User: An arginine on a strand of this bacterial DUF4258 domain-containing protein shares its site with hydrophobic side chains and a pair of histidines. How does the starting minibinder sit there?

Target: MLSSLLKAKSLIHFDFYQDGDSGKRHIAKHNVTLEEINEFFNDSVFFEKQRQDKSFIAYSRLKSGRCLKVIYRKLSKANYFIITAFDLEDLYMIQLLDKEIQ

Starting binder: GSSFFRENFERAQALLGSSSNFESLMEFLRAVEKELSEEEKNAIREAYRNGEPLSQKLQDKLIVNFYDLDSSLSDTDAIILILMAAEYISARAQ

This is the structural model for those sequences.
């Protein structure tokens, strides 16, 4: 039972931009965790747009109520490289998320 | 010279706001340059001179730095700012 659940949870793997000095994920500077990134992409409704440089930008509200803006690349269907992520503070975008999600 | 950089520089100034913000743009570019090593700056200068794209690692670093400075940047603004940073850094090589 537990092994099949873990297999389903591993559909998308995340790699992260690391700060050169510390080797830590850059998103940690913004207090964003791996669990939040996993929720964002696997358990939330999010808006996504591909940028001209082929990276993506996305927006969603987590169950905690926290709204995130995430910039990332899709290395494959199952592997995303997270460049950065931080609190979304644009009130218009937050209102749009609230309308579309609830 | 590249007309692409000139055209996008004027667009970036328009996108970043009022005419009174030129000094803020220069402060923004200086702050980003400060986070780059000399090797990284040299790589940017070479790519700019040769008309080649920056490495993915350098692009990611610039994206991280730009959003750290201004989390409200649109995808268009960030791309234009990468190009402006390359021109700015190349000009300071003299």
């Amino acid at each position: 039972m537990l092994s099949s659940l873990l297999k389903a949870k591993s559909l998308i793997h995340f790699d992260f931009y690391q700060d050169g000095d510390s080797g830590k994920r850059h998103i940690a500077k913004h207090n964003v965790t791996l669990e939040e990134i996993n929720e964002f992409f696997n358990d939330s409704v999010f808006f996504e747009k591909q940028r001209q440089d082929k990276s993506f930008i996305a927006y969603s509200r987590l169950k905690s109520g926290r709204c995130l803006k995430v910039i990332y690349r899709k290395l494959s269907k199952a592997n995303y490289f997270i460049i950065t992520a931080f609190d979304l503070e644009d009130l218009y975008m937050i209102q749009l998320l609230d309308k579309e999600i609830q | 010279g590249s007309s692409f950089f000139r055209e996008n520089f004027e667009r970036a100034q328009a996108l970043l706001g009022s005419s009174s913000n030129f000094e803020s743009l220069m402060e923004f570019l200086r702050a980003v340059e400060k986070e780059l090593s000399e090797e990284e700056k040299n790589a940017i200068r070479e790519a700019y001179r040769n008309g080649e794209p920056l490495s993915q690692k350098l692009q990611d670093k610039l994206i991280v730095n730009f959003y750290d400075l201004d989390s409200s940047l649109s995808d268009t603004d960030a791309i234009i700012l990468i190009l402006m940073a390359a021109e700015y850094i190349s000009a300071r090589a003299q």

Reply: Mostly through its fourth helix. Binder Q56 and D60 meet that arginine, target R73, while binder I63, V64 and Y67 cover a patch including target Y17, I71, I83 and F86. Binder D68 reaches target H26, K29 and H30. All structures and outcomes here are computed, and none is measured. Each mutant is built on and compared with the best design so far, called the template.

User: What do I63M and Y67F do in helix 4?

Reply: The predicted effect is negative. M63 still rests on target I83, but F67, lacking the tyrosine hydroxyl, loses target T84 while keeping I71 and F86. The hydroxyl may matter, though the more flexible methionine could also contribute.

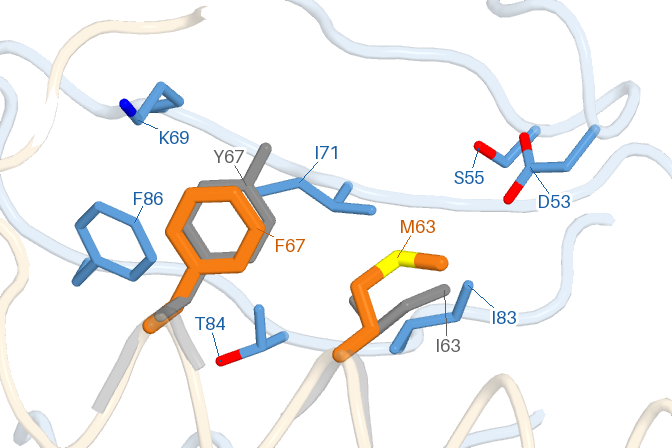
Y67F and I63M, with old side chains gray and new ones orange, near target I71, I83, T84 and F86 in blue. Dashes in these pictures mark polar contacts in a single prediction; only those that persist from model to model count as bonds in the text.

User: And Y67L, with A78L in helix 5?

Reply: Predicted binding is about the same, so the template stays. L67 keeps only target I71, binder I63 leaves target I83, and position 78 still just grazes target R51. A new salt bridge from binder D75 to R51 may offset the lost packing.

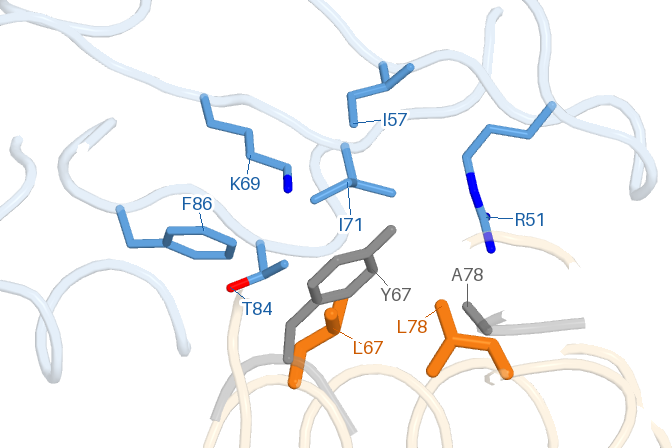
Y67L and A78L with target R51, I71, T84 and F86.

User: What about Q59R in helix 4 with A78V?

Reply: This pair is expected to help, and it becomes the template. The contacts do not explain why: neither side chain at 59 holds on to the target, and V78, like the alanine, only brushes target R51.

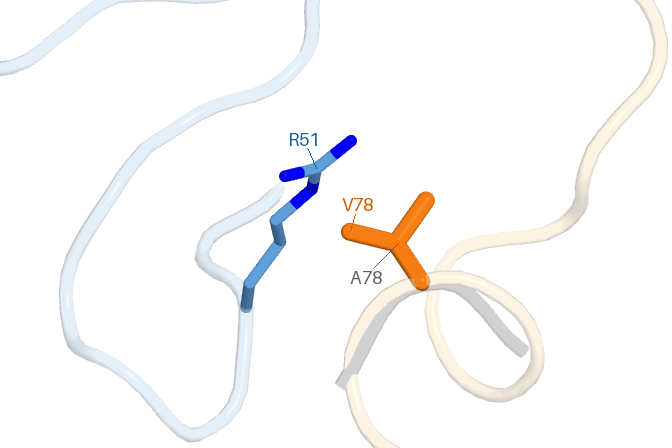
A78V beside target R51.

User: How do Y67W and D68T fare?

Reply: The mutant is far less likely to bind, by the model, and has no reliable placement. In the template, Y67 hydrogen-bonds to target R51 and lies against I71, T84 and F86. Binder D68 hydrogen-bonds to target H26 and H30 and forms a salt bridge with K29. Tryptophan may be too bulky, and threonine lacks the charge for that bridge.

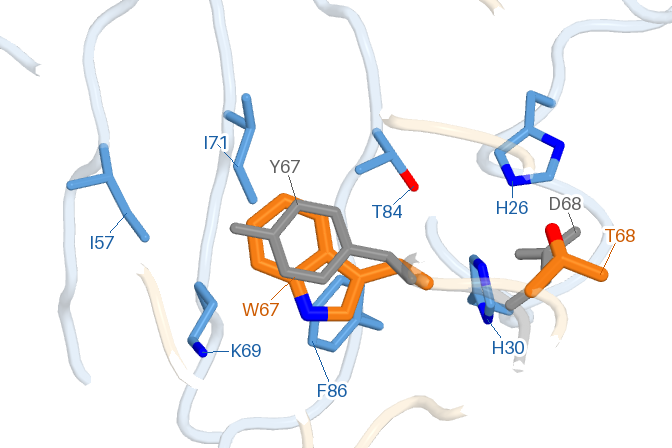
Y67W and D68T with target H26, H30, I71 and F86.

User: What happens with Q56R and D60E?

Reply: The modelled interaction gets much weaker. E60 keeps the aspartate's salt bridge to target R73 and its packing against Y17 and I83, and also reaches F81. R56 lies against R73 as the glutamine does, but brings positive charges together. Repulsion is a plausible cause, though the edits are not separated.

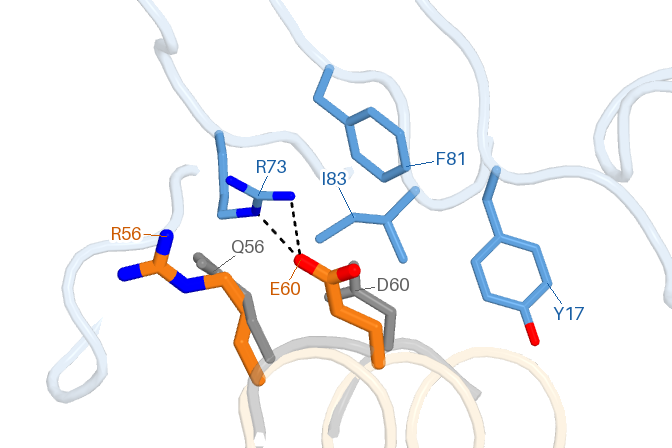
D60E and Q56R with target Y17, R73, F81 and I83.

User: And D60N together with Y67H?

Reply: The predicted effect is strongly negative, with no dependable bound arrangement. Asparagine gives up the charge that pairs with target R73, and histidine offers a smaller, more polar ring to target I71 and F86. This mutant alone cannot show which matters more.

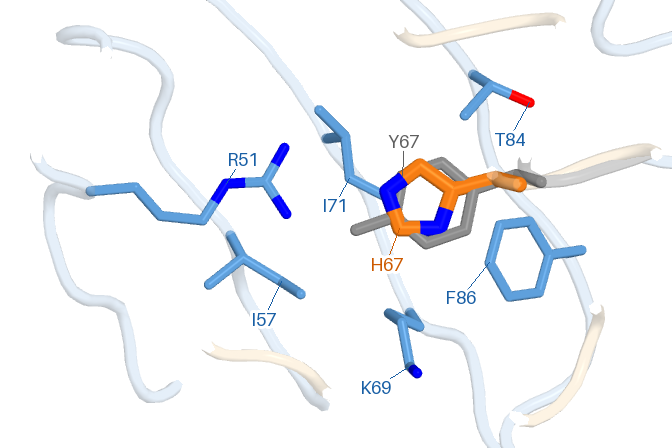
Y67H with target R51, I71, T84 and F86.

User: What do Q56N and I63K do?

Reply: They are expected to hurt a great deal, and the binder's position becomes uncertain. Q56N shortens the side chain lying against target R73. I63K puts a charge where isoleucine meets target I83, a hydrophobic neighbour that probably suits lysine poorly.

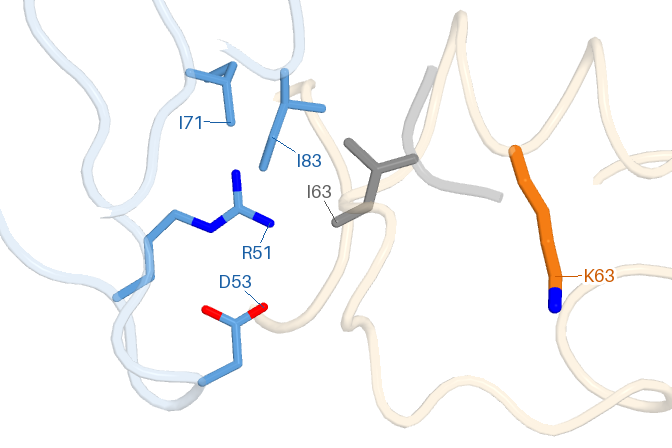
I63K with target R51, D53, I71 and I83.

User: How about D60V with D68S?

Reply: Binding becomes far less likely, by the model, and no trustworthy complex emerges. The template's aspartates pair with target R73 and K29, and neither valine nor serine can form a salt bridge. Losing both attractions plausibly unseats helix 4.

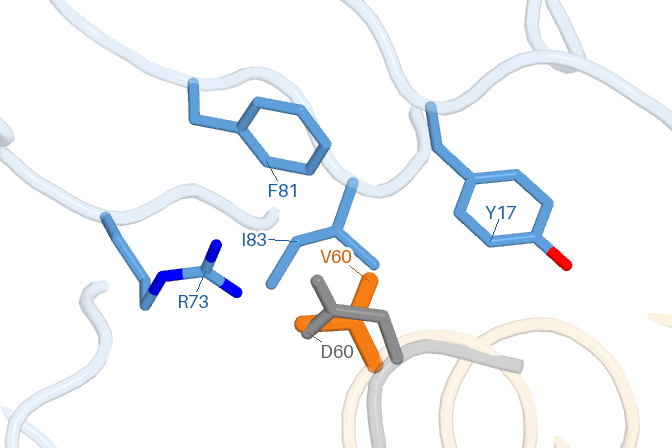
D60V laid onto the template's pose, with target Y17, R73, F81 and I83.

User: What comes of Q56L and V64A?

Reply: The modelled interaction gets weaker. L56 still leans on target R73. A64 keeps target Y17 and H26 and adds a backbone hydrogen bond to H26, but no longer reaches I83. Valine's branches may fill that space better.

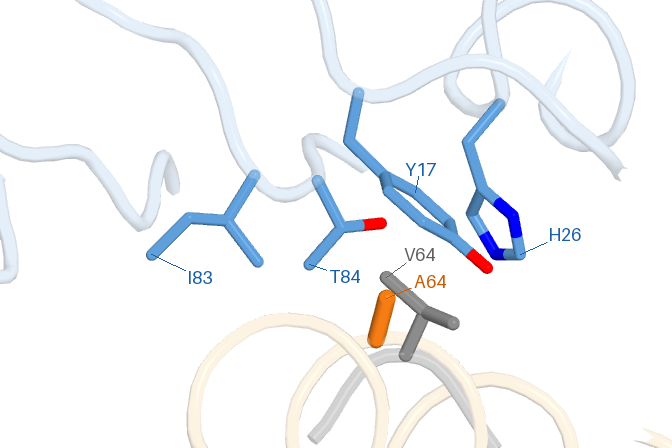
V64A with target Y17, H26, I83 and T84.

User: What about L73E, in the loop after helix 4, with I79K in helix 5?

Reply: Their predicted effect is strongly negative. Binder L73 has a backbone hydrogen bond to target K69, which E73 scarcely reaches despite its opposite charge. K79 keeps little of the isoleucine's contact with target Q52, and binder D75 stops packing against target R51. The loop and helix may sit differently.

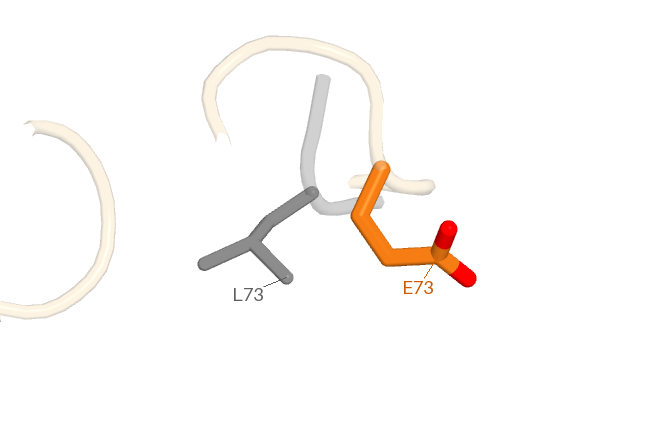
L73E, with no target residue near enough to be drawn.

User: And V64K with D75L in helix 5?

Reply: These are expected to hurt badly, leaving no clear binding position. Lysine replaces a valine nestled among target Y17, H26 and I83, where its length and charge probably fit poorly. Leucine removes the acid that bridges target K49 and R51.

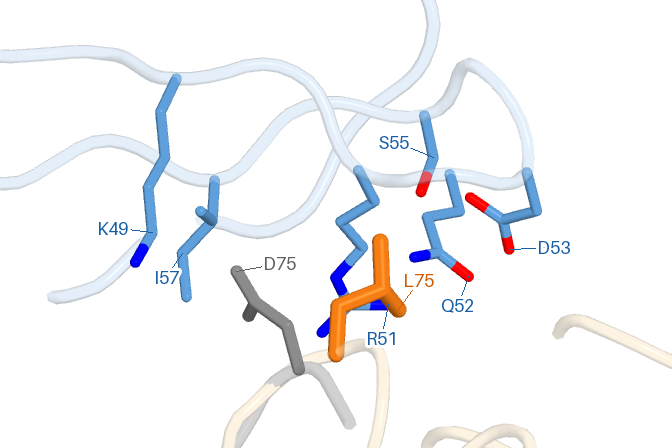
D75L laid onto the template's pose, with target K49, R51, Q52 and D53.

User: What does D68T do alongside the loop edit S71E?

Reply: The mutant is less likely to bind, by the model. T68 only skims target H26, losing the aspartate's bonds to H26, H30 and K29. E71 stays against target F86 and gains a hydrogen bond to H30, while binder D75 shifts from target K49 toward Y59 and K69. The new contacts apparently fail to make up the loss.

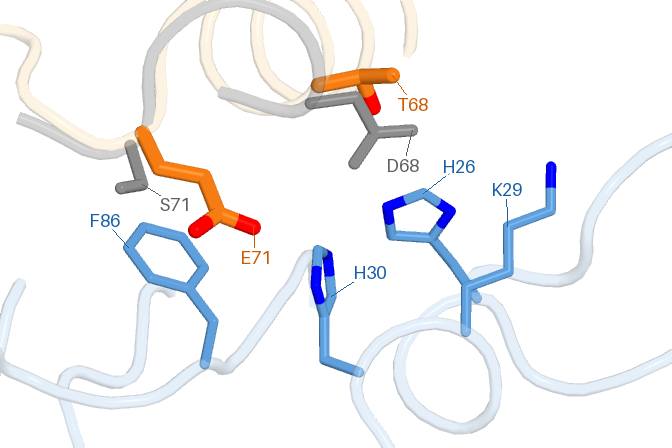
S71E and D68T with target H26, K29, H30 and F86.

User: How do D68E and L73V compare with the template?

Reply: The modelled interaction weakens. E68 keeps the hydrogen bonds to target H26 and H30 but loses the K29 salt bridge, suggesting that length matters as well as charge. V73 lets go of target K69, binder S71 leaves target F86, and binder D75 again moves toward target Y59 and K69. Either edit could be responsible.

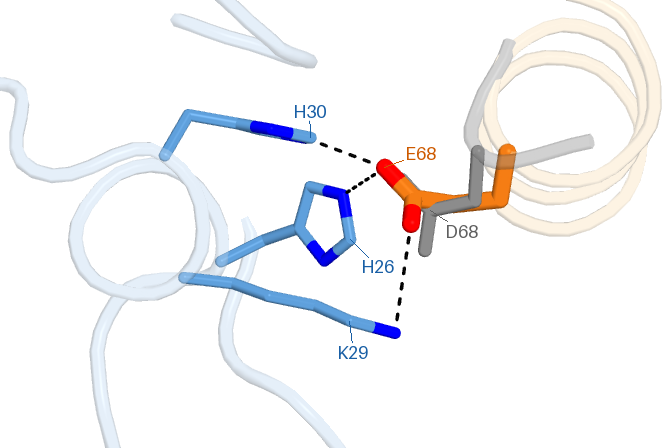
D68E with target H26, K29 and H30.

User: What about Q56Y and D60W?

Reply: The predicted effect is heavily negative, and the binder cannot be placed with confidence. Large rings replace the glutamine and aspartate beside target R73, removing the salt bridge and possibly crowding the site.

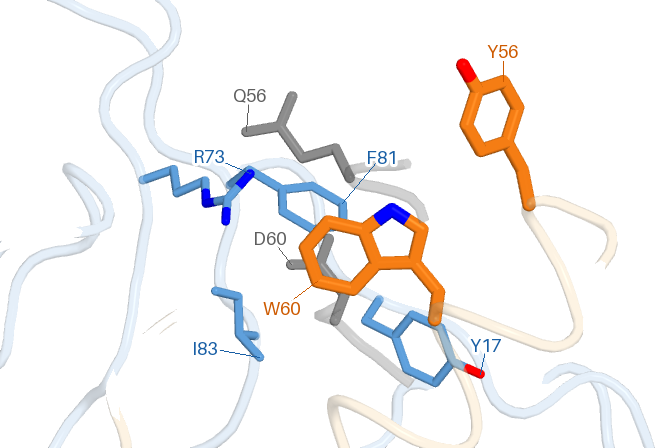
D60W and Q56Y with target Y17, R73, F81 and I83.

User: And Q56D with R59L?

Reply: The modelled interaction gets stronger, and both edits enter the template. D56 keeps the packing against target R73 and adds a salt bridge, and binder D60 now packs against R73 too. L59 lightly touches target D53 and R73, where R59 has no lasting contact. Adding an acid and removing a positive charge plausibly both suit the target arginine.

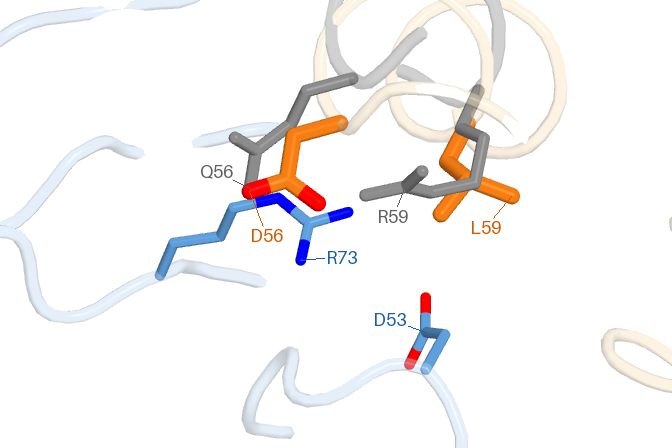
Q56D and R59L with target D53 and R73.

User: What do D60N and, in binder helix 5, L83K do?

Reply: The predicted effect is positive, and this mutant becomes the template. N60 stays against target Y17, R73 and I83, trading the R73 salt bridge for a hydrogen bond. Binder position 83 has no stable target contact before or after, so the contacts leave the gain unexplained. The contrast with the earlier D60N mutant could reflect keeping Y67, or having D56 to supply the charge.

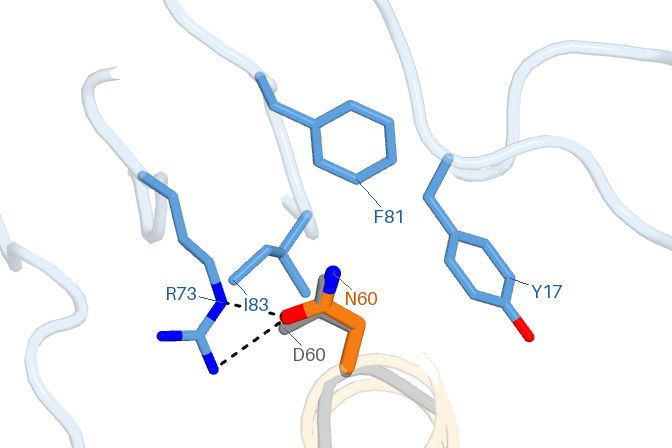
D60N with target Y17, R73, F81 and I83.

User: Which design is best overall?

Reply: This latest template, which carries Q56D, Q59L, D60N, A78V and L83K relative to the start. By the model, it is far more likely to bind than the starting design, and its interface is confidently predicted.

Final binder: GSSFFRENFERAQALLGSSSNFESLMEFLRAVEKELSEEEKNAIREAYRNGEPLSDKLLNKLIVNFYDLDSSLSDTDVIILIKMAAEYISARAQ

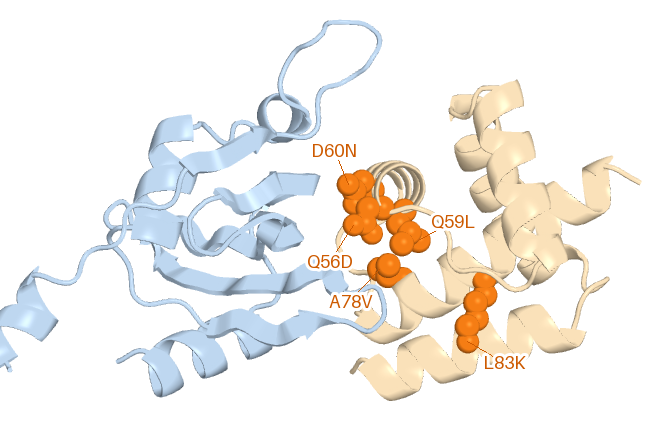
The whole final complex, with the target pale blue, the binder pale orange and side chains that differ from the start as orange spheres.

User: What does this target want from a binder?

Reply: The predictions favor a hydrophobic centre flanked by acids and other polar groups, though paired edits make each position's role an inference.

At target R73, they favor an acid with a compact polar neighbour, best seen in binder D56 and N60. In the centre, they favor branched hydrophobic side chains: binder I63 against target I83, and binder V64 among target Y17, H26 and I83. Tyrosine at binder 67 covers target I71, T84 and F86 and hydrogen-bonds to R51, although leucine is tolerated in one pairing.

Further along, they favor a short acid at binder 68 for target H26 and H30, and keeping binder D75 for target K49 and R51. Binder S71, L73 and I79 complete the edge against target F86, K69 and Q52, respectively.

The predictions argue against a positive charge at binder 56, lysine at 63 or 64, large rings at 56 and 60 together, shrinking V64, replacing D68, and putting charges at both 73 and 79.